Client: The target is the head-to-tail adaptor from Rhodococcus, possibly one domain of it: MAVTGADVIKAGKGRFDDEAEADEKVAQVWDAVRSYCEWHIAPVLERVELIVDGSGSPILQVPTLRLLAVHSVLEEGEPVDPSRFMWSADGSLRKRVGCWTSEWRGVELVVDHGLDDVPALDGLVLEVATRALIAPAGQLGLRVGQIDERFGATVGGFAFTASDYVKLDKYVIPAEG

The starting minibinder is: SKDYEVFIYRARDRDGNPVLGAIPVPREVQLSLDELRELVRRYYDGQVSDIRIMHSSELAALR

This is the structural model for those sequences.
């Protein structure tokens, strides 16, 4: 089940009660998780447009760990007939003959992809968001105004622990797709 | 929410261990990469080196 600000409020046990702020923090933590892992992760999204660099090889890795459907592929703007490639659930696309273009941002796909749910990451998101709201963000918060008056606002930060890193790495897109 | 941009950072502590985290920055506060690195440096009280900042759009584009 997806983590909500209400879940964070419960975990905080009265340390904070602003549900909108808690919802916002949950969203921020998820943005960070997705940025680190370099893909959406969960839930499943349908008919999502992805633009990727061409591999210049027979195999192209789409930025996902779970590919459910490939609706269309454009290679340098030209449709690729589905019969000319295979794809696997792990997100790899293999041309039956030859190589994919080497053009940067040269392959555009419309796909269904994602994990149904990720309880381990939901737990991590809950923990990080709760930590950020209780005390550590306030005590370790970035006082932007002390660095430069242009910043004016306090920017709430959070960090992942070593154990969080271990969990996150299981969902990272391999660099050598 | 679209009120922030989230920057992920990586660095190393004094023992060489990887450090990572994220900084959500309100969109109206336009920070340079040097300014973001300084925020990270200050967050760790100077106890990190080799600070690299990655924006989510840059990470998506690398693939």
């Amino acid at each position: 089940m997806a983590v909500t600000g209400a879940d964070v409020i419960k975990a905080g046990k009265g340390r904070f009660d602003d549900e909108a702020e808690a919802d916002e923090k949950v969203a921020q933590v998820w943005d960070a998780v997705r940025s680190y892992c370099e893909w959406h992760i969960a839930p499943v999204l349908e008919r999502v447009e992805l633009i990727v660099d061409g591999s210049g090889s027979p195999i192209l890795q789409v930025p996902t760990l779970r590919l459910l459907a490939v609706h269309s592929v454009l290679e340098e703007g030209e449709p690729v007939d589905p019969s000319r490639f295979m794809w696997s659930a792990d997100g790899s696309l293999r041309k039956r003959v030859g190589c994919w273009t080497s053009e940067w941002r040269g392959v555009e796909l419309v796909v269904d992809h994602g994990l149904d749910d990720v309880p381990a990451l939901d737990g991590l998101v809950l923990e990080v968001a709760t930590r950020a709201l209780i005390a550590p963000a306030g005590q370790l918060g970035l006082r932007v105004g002390q660095i430069d008056e242009r910043f004016g606002a306090t920017v709430g930060g959070f960090a992942f622990t070593a154990s969080d890193y271990v969990k996150l790495d299981k969902y990272v897109i391999p660099a050598e797709g | 929410s679209k009120d922030y941009e989230v920057f992920i950072y990586r660095a190393r502590d004094r023992d060489g261990n990887p450090v990572l985290g994220a900084i959500p920055v309100p969109r109206e506060v336009q920070l340079s990469l040097d300014e973001l690195r300084e925020l990270v440096r200050r967050y760790y009280d100077g106890q990190v080196s080799d600070i690299r900042i990655m924006h989510s759009s840059e990470l998506a584009a690398l693939r």

Consultant: Every structure and every change in binding here is a computed prediction, unconfirmed by measurement.

Client: Is binding to the target enhanced by the Val25→Ile variant?

Consultant: No, it is predicted to be essentially unaltered. The substitution adds one carbon to a branched hydrophobic side chain in the binder's second strand. Neither version docks convincingly, so there are no contacts to compare. The starting design remains the parent.

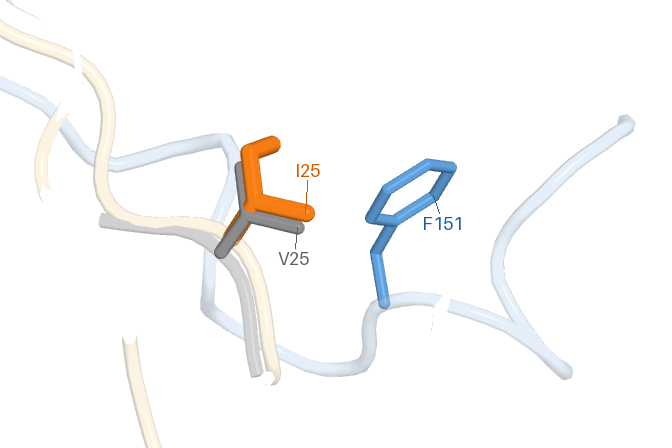
Val25→Ile overlaid near target Phe151, with the old side chain gray, the new one orange and target residues blue. In every panel, a dashed line is a polar contact in that particular model; only those that persist from model to model count as bonds in the text.

Client: Would Leu59→Gln help or hurt the interaction?

Consultant: Help, according to the prediction. The binder now settles into a defined position, although Gln59, in its second helix, makes no lasting contact with the target. Contacts therefore don't explain why the polar side chain does better. This candidate becomes the parent.

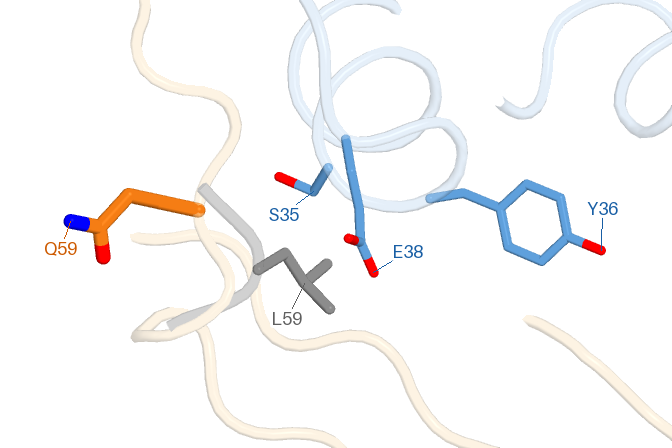
Leu59→Gln with target Ser35, Tyr36 and Glu38.

Client: Tell me if combining Lys2→Arg, Glu5→Asp and Phe7→Tyr compromises binding.

Consultant: Yes, predicted binding is compromised. In the parent, loop residue Lys2 forms a salt bridge with target Asp31, while Glu5 and Phe7, in the first strand, have no steady partners on the target. Each substitution is conservative, yet the docking becomes unreliable. None can be blamed individually, and all are dropped.

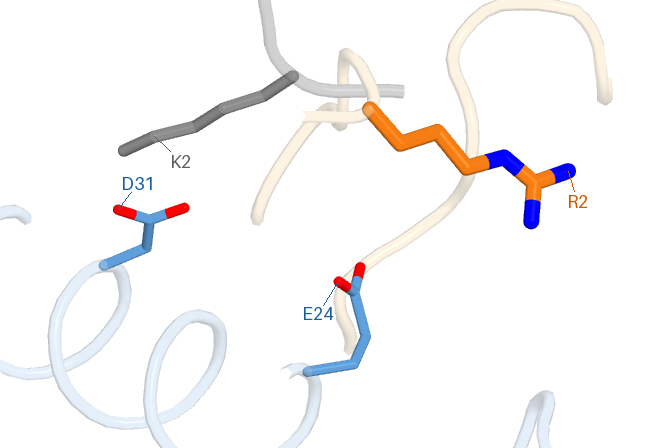
Lys2→Arg overlaid near target Glu24 and Asp31.

Client: Summarise the binding consequence of Tyr4→Phe, Ala22→Met and Glu38→Asp together.

Consultant: Greatly reduced binding is predicted. The parent's Tyr4, in the first strand, rests against target Glu24 and Gln28 and hydrogen-bonds to Asp31. Its Ala22, in the second strand, pairs backbone to backbone with target Phe158, and its Glu38, in the first helix, makes no stable contact. The candidate has no dependable placement. Losing the tyrosine hydroxyl may contribute, but the three effects can't be separated.

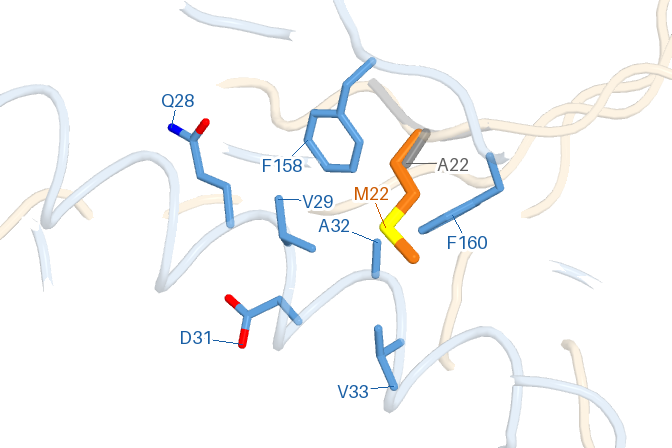
Ala22→Met overlaid among target residues including Gln28, Ala32, Phe158 and Phe160.

Client: Does Ala22→Gln show enhanced affinity over the parent?

Consultant: No, predicted affinity is sharply diminished. Where alanine nestles against target Phe158 and bonds to its backbone, glutamine leaves the binder without a credible docking position. A polar amide may be poorly suited to this aromatic neighbourhood. The parent stays.

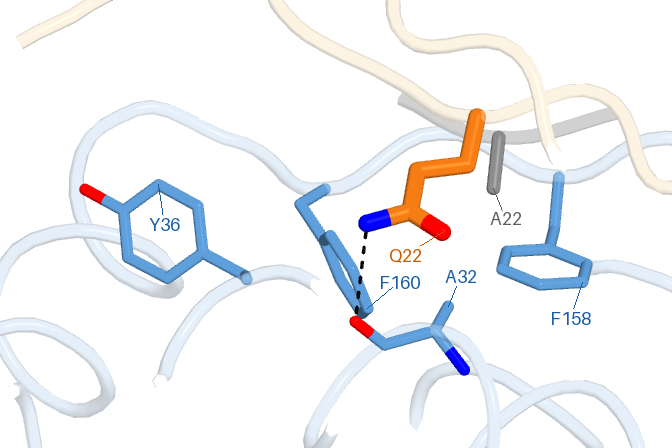
Ala22→Gln with target Ala32, Tyr36, Phe158 and Phe160.

Client: Is binding enhanced by Asp3→Tyr?

Consultant: Yes, greatly enhanced in the prediction. Asp3, in the binder's opening loop, has no persistent contact, and tyrosine only grazes target Glu24. However, the whole binder shifts. Its Ser1 gains hydrogen bonds to target Glu24 and Asp31, and its Ser57 meets Asp31. Its Tyr4 loses the bond to Asp31, and its Pro24 leaves target Phe158. Removing a negative charge near an acidic patch plausibly helps. This is the new parent.

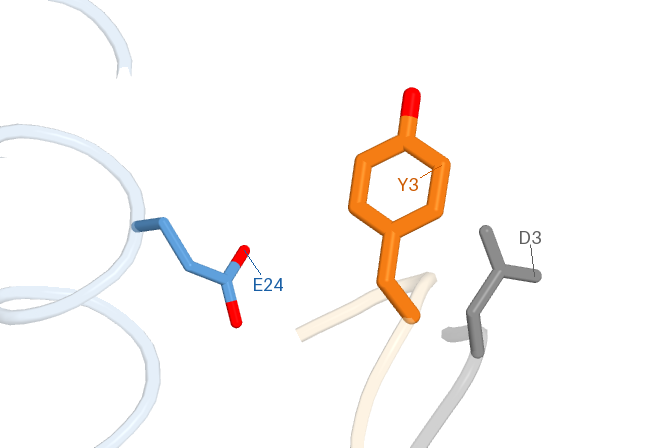
Asp3→Tyr with target Glu24.

Client: Would Val29→Trp help or hurt?

Consultant: It is predicted to hurt badly. Val29 sits in the loop after the binder's second strand, with no regular target contact, and with tryptophan there the docking is uncertain. The contacts offer no explanation, and the valine stays.

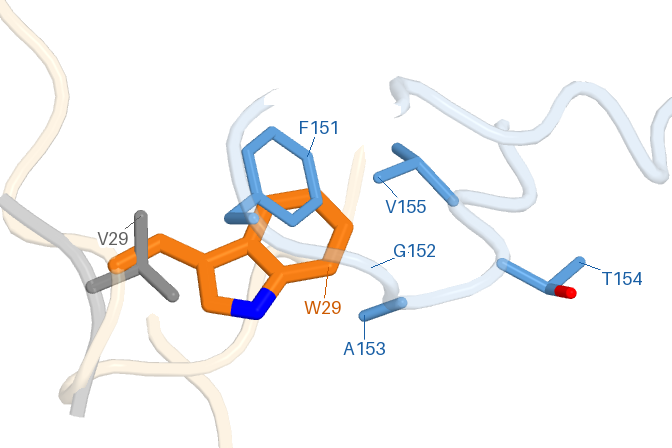
Val29→Trp overlaid near target Phe151, Thr154 and Val155.

Client: Tell me if Arg10→Lys, Pro24→Phe and Gln59→Leu together compromise binding.

Consultant: They don't; they strengthen it in the model. In the first strand, Arg10 only brushes target Tyr36, whereas Lys10 forms a salt bridge with target Glu38. In the second strand, Pro24 touches target Gln28 and Gly156, whereas Phe24 lies against Lys25, Ala132, Gly156, Gly157 and Phe158. It also bonds to the Gly156 backbone, perhaps helped by having the backbone NH that proline lacks. The restored Leu59 leans on target Asp31.

The binder shifts again: its Ser1 now bonds to target Glu21 and, through its backbone, Glu24, while its Tyr3 meets Glu21. No single substitution can take the credit, and all three enter the parent.

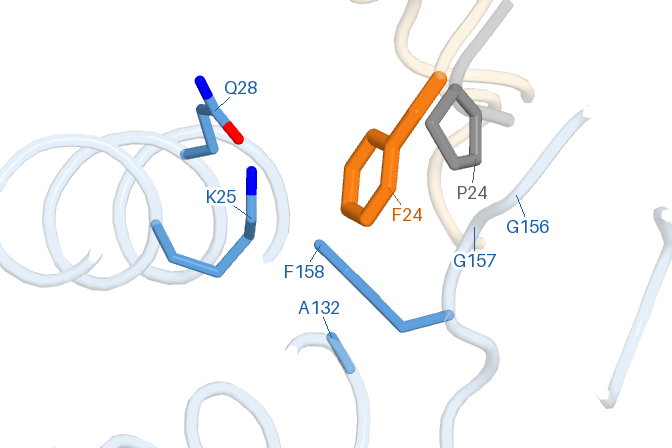
Pro24→Phe overlaid with target Lys25, Gln28, Ala132 and Gly156 to Phe158.

Client: Summarise the binding consequence of Val29→Thr.

Consultant: Predicted binding is about unaltered. In the current arrangement, Val29 reaches target Phe151. The similarly shaped but polar threonine gives that up and skims target Thr154. Elsewhere, binder Leu20 gains a backbone bond to target Phe160, and binder Tyr43 leaves target Gln139. These changes may cancel, and the parent stands.

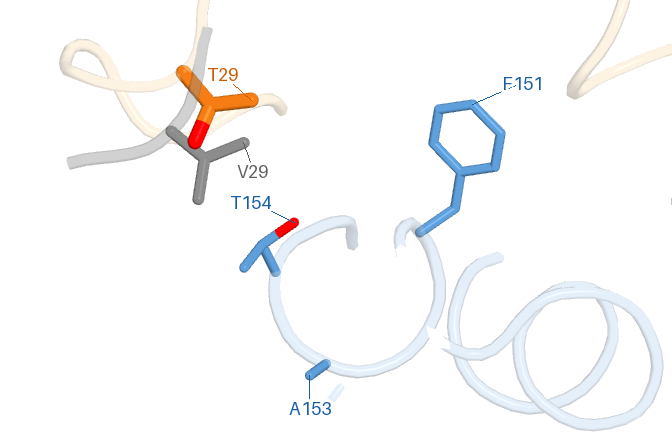
Val29→Thr with target Phe151, Ala153 and Thr154.

Client: Does Leu62→Asp show enhanced affinity over the parent?

Consultant: No, computed affinity is far lower. Leu62, in the binder's second helix, presses against target Arg34 and Trp39, and aspartate keeps neither contact. Binder Ile8 also leaves target Ala32, and binder Arg63 loses its backbone bond to target His40. A short, charged group is probably a poor substitute for leucine against a tryptophan ring, even with an arginine nearby. Leu62 stays.

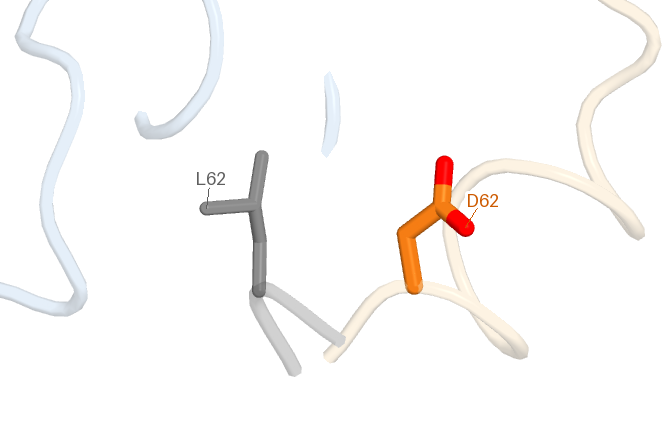
Leu62→Asp overlaid, with no target residue near enough to draw.

Client: Is binding enhanced by Ala22→Met on its own?

Consultant: No, it is predicted to be essentially unaltered. Methionine keeps the backbone bond and contact with target Phe158 and also reaches Gln28 and Ala32. Binder Ile8, Lys10 and Leu20 gain contacts, while binder Tyr3 and Phe24 lose some. This parent seems to have room for a longer nonpolar side chain but gains nothing overall, so it keeps alanine.

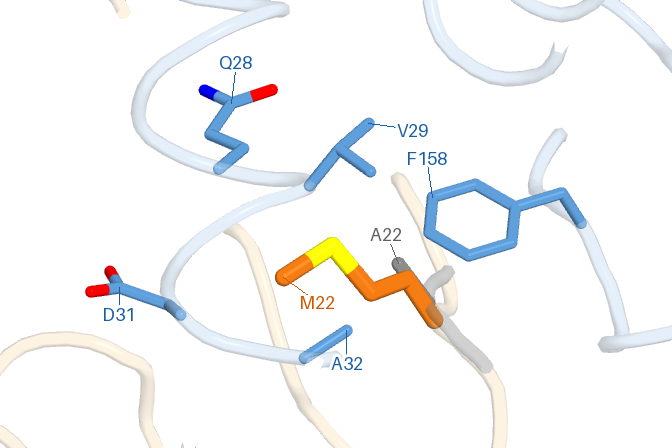
Ala22→Met with target Gln28, Ala32 and Phe158.

Client: Would Ser1→Glu help or hurt?

Consultant: Hurt, the model says. At the binder's N-terminus, serine hydrogen-bonds to target Glu21 and, through its backbone, to Glu24. Glutamate holds neither, probably because like charges repel. Binder Tyr3 and Val19 also lose contacts, and a new bond from Lys10 to target Ser35 evidently doesn't compensate. Serine is kept.

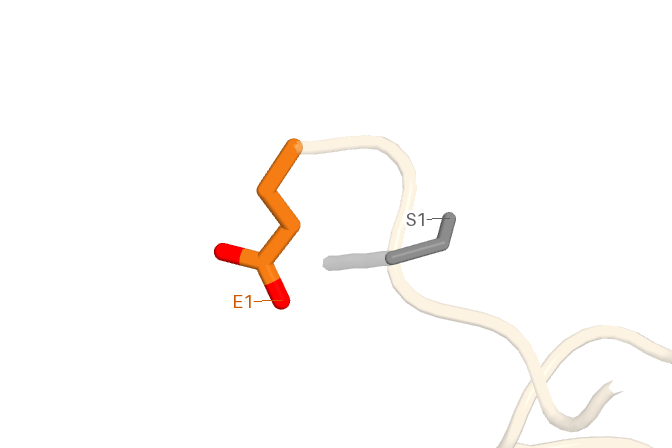
Ser1→Glu overlaid, with no target residue within drawing range.

Client: Tell me if Val29→Trp compromises binding in the present parent.

Consultant: It doesn't; predicted binding is strengthened. Valine touches only target Phe151, while the broad indole ring also covers Thr154 and Val155, although binder Tyr3, Val19 and Leu39 each lose a contact. The same substitution fares badly in the earlier parent, so the intervening shift has probably put this loop where a large ring is useful. This candidate becomes the parent.

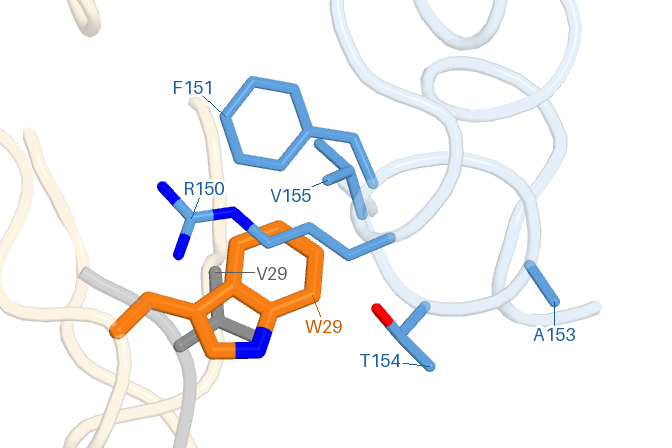
Val29→Trp with target Arg150, Phe151, Thr154 and Val155.

Client: Summarise the binding consequence of Phe24→Ser.

Consultant: Roughly unaltered binding is expected. Serine gives up the ring's contacts with target Lys25, Ala132, Gly157 and Phe158, but still touches Gly156 and bonds to its backbone. That suggests the ring is dispensable here. With no gain, the parent keeps phenylalanine.

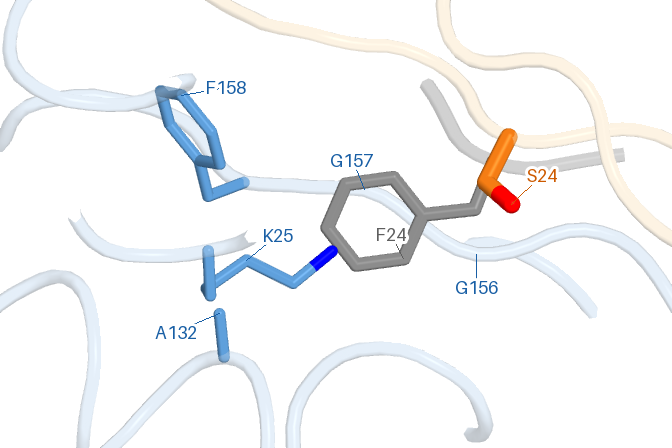
Phe24→Ser with target Lys25, Ala132 and Gly156 to Phe158.

Client: Does the candidate with Val6→Gln, Val19→Leu and Leu62→Ala show enhanced affinity over the parent?

Consultant: No, predicted affinity falls steeply. The parent's Val6, in the first strand, rests on target Gln28, and its Val19, in the second, grazes Tyr165. Its Leu62 contacts target Arg34, Ser35 and Trp39 and makes a backbone bond to His40. The candidate no longer docks reliably. Shrinking Leu62 is a reasonable suspect given the aspartate result, but it isn't isolated. All three are dropped.

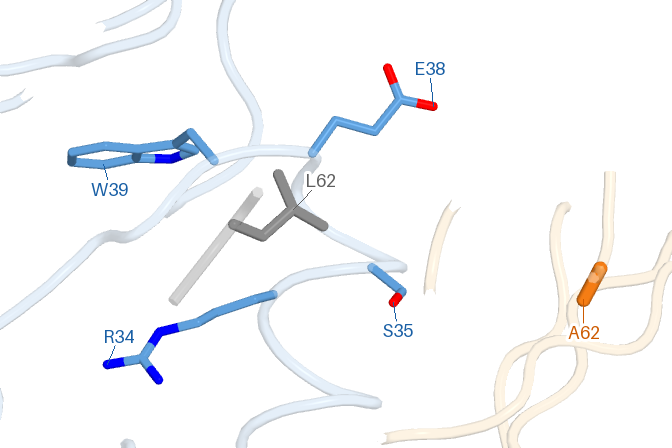
Leu62→Ala overlaid near target Arg34, Ser35, Glu38 and Trp39.

Client: Is binding enhanced by Phe24→Asn?

Consultant: No, it is essentially unaltered in the prediction. Like serine, asparagine retains only the contact and backbone bond with target Gly156. In the binder's first helix, Leu39 picks up target Leu142 and Val155, and Arg42 also meets Leu142. A second small polar residue seems tolerated, and the parent is unchanged.

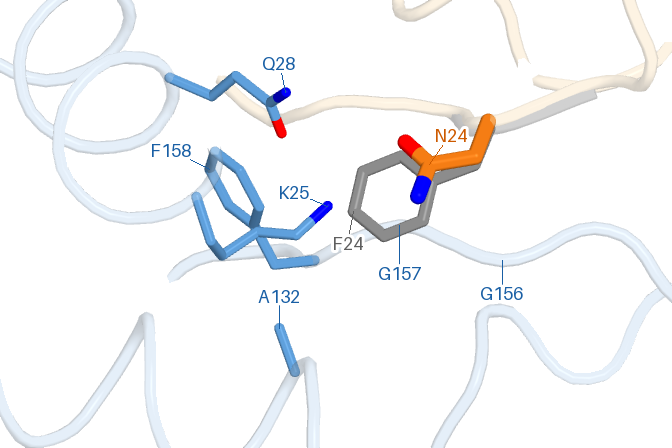
Phe24→Asn with target Lys25, Gln28, Ala132 and Gly156 to Phe158.

Client: Would Val19→Thr help or hurt?

Consultant: Neither, really, as modelled. Both side chains make only glancing contact with target Tyr165, so trading a methyl for a hydroxyl probably matters little at this strand position. Valine stays.

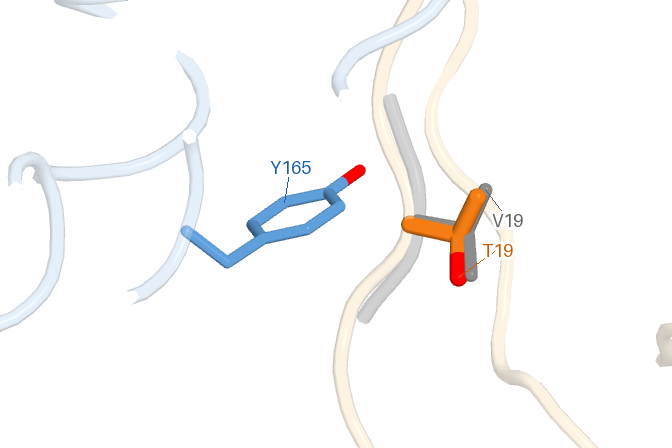
Val19→Thr with target Tyr165.

Client: Tell me if Ile23→Leu compromises binding.

Consultant: No, predicted binding is intact. Ile23, in the second strand, sits against target Leu140. Leucine touches Leu140, Leu142, Val155, Gly156 and Gly157, all lightly, while binder Trp29 and Leu39 gain hydrophobic contacts. Either isomer appears to suit this nonpolar patch, and the parent keeps isoleucine.

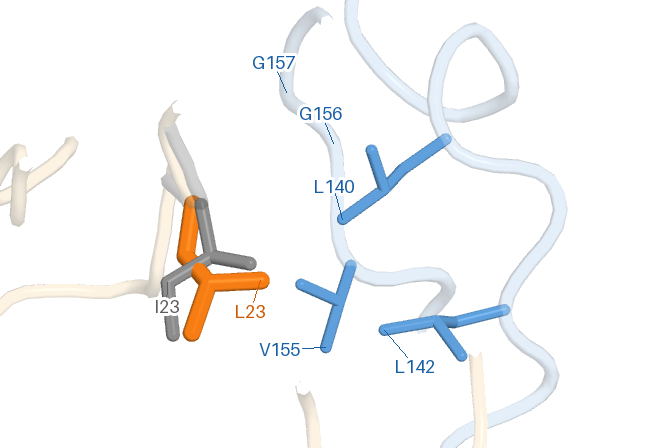
Ile23→Leu with target Leu140, Leu142 and Val155 to Gly157.

Client: Summarise the binding consequence of Phe24→Leu.

Consultant: Greatly reduced binding is predicted. Leucine keeps the contact and backbone bond with target Gly156 and loses the ring's other partners. Binder Leu20 leaves target Ser35, and binder Lys10 engages it instead. Serine and asparagine lose the same ring contacts without penalty, so the contacts don't explain this drop. Phenylalanine stays.

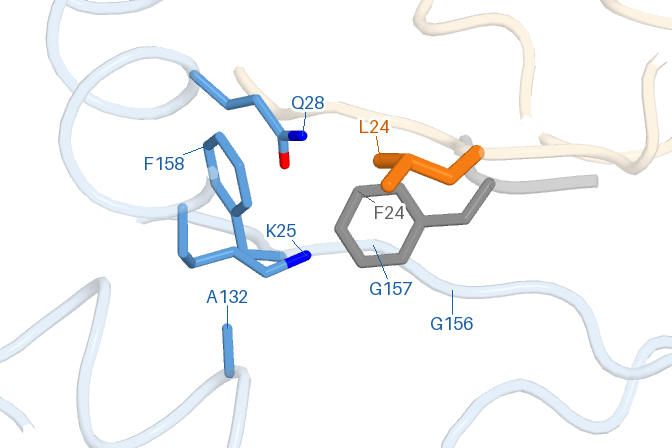
Phe24→Leu with target Lys25, Gln28, Ala132 and Gly156 to Phe158.

Client: Which design is best overall?

Consultant: The parent carrying Asp3→Tyr, Arg10→Lys, Pro24→Phe and Val29→Trp, with position 59 back to leucine. It has a confidently modelled interface and is predicted to bind far better than the start.

Its sequence is: SKYYEVFIYKARDRDGNPVLGAIFVPREWQLSLDELRELVRRYYDGQVSDIRIMHSSELAALR

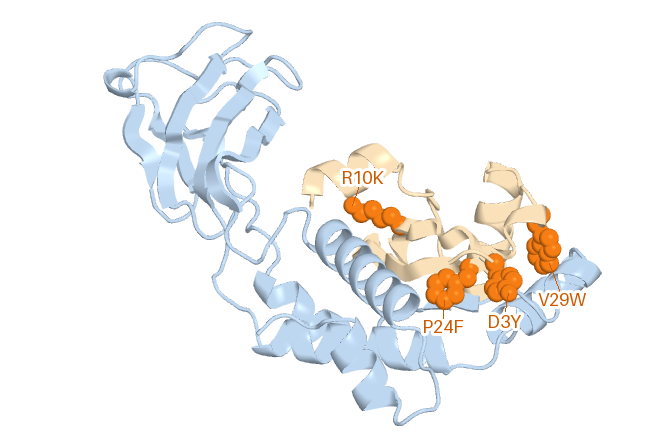
The whole complex, with the target pale blue, the binder pale orange and side chains that differ from the start as orange spheres.

Client: What does this target want from a binder?

Consultant: The predictions favor a strand whose backbone pairs with target Phe158 and Gly156 through binder positions 22 and 24. Position 22 suits alanine, or methionine in the later arrangement. Position 24 accepts phenylalanine, serine or asparagine.

Around that strand, they favor hydrophobic side chains: binder Leu20 against target Tyr36 and Phe160, isoleucine or leucine at 23 against target Leu140, and binder Leu62 against target Arg34 and Trp39. Tryptophan at 29 is favored over target Phe151, Thr154 and Val155, but only in the later arrangement.

Near the target's acidic Glu21 and Glu24, they favor uncharged Ser1 and Tyr3, though that tyrosine ends up with no steady contact. Modelled salt bridges join binder Lys10, Asp45 and Arg63 to target Glu38, Arg143 and Asp31, respectively, but none is tested alone.

The predictions argue against acidic residues at binder positions 1, 3 and 62, against leucine at 24 and, at least in an early parent, against glutamine at 22.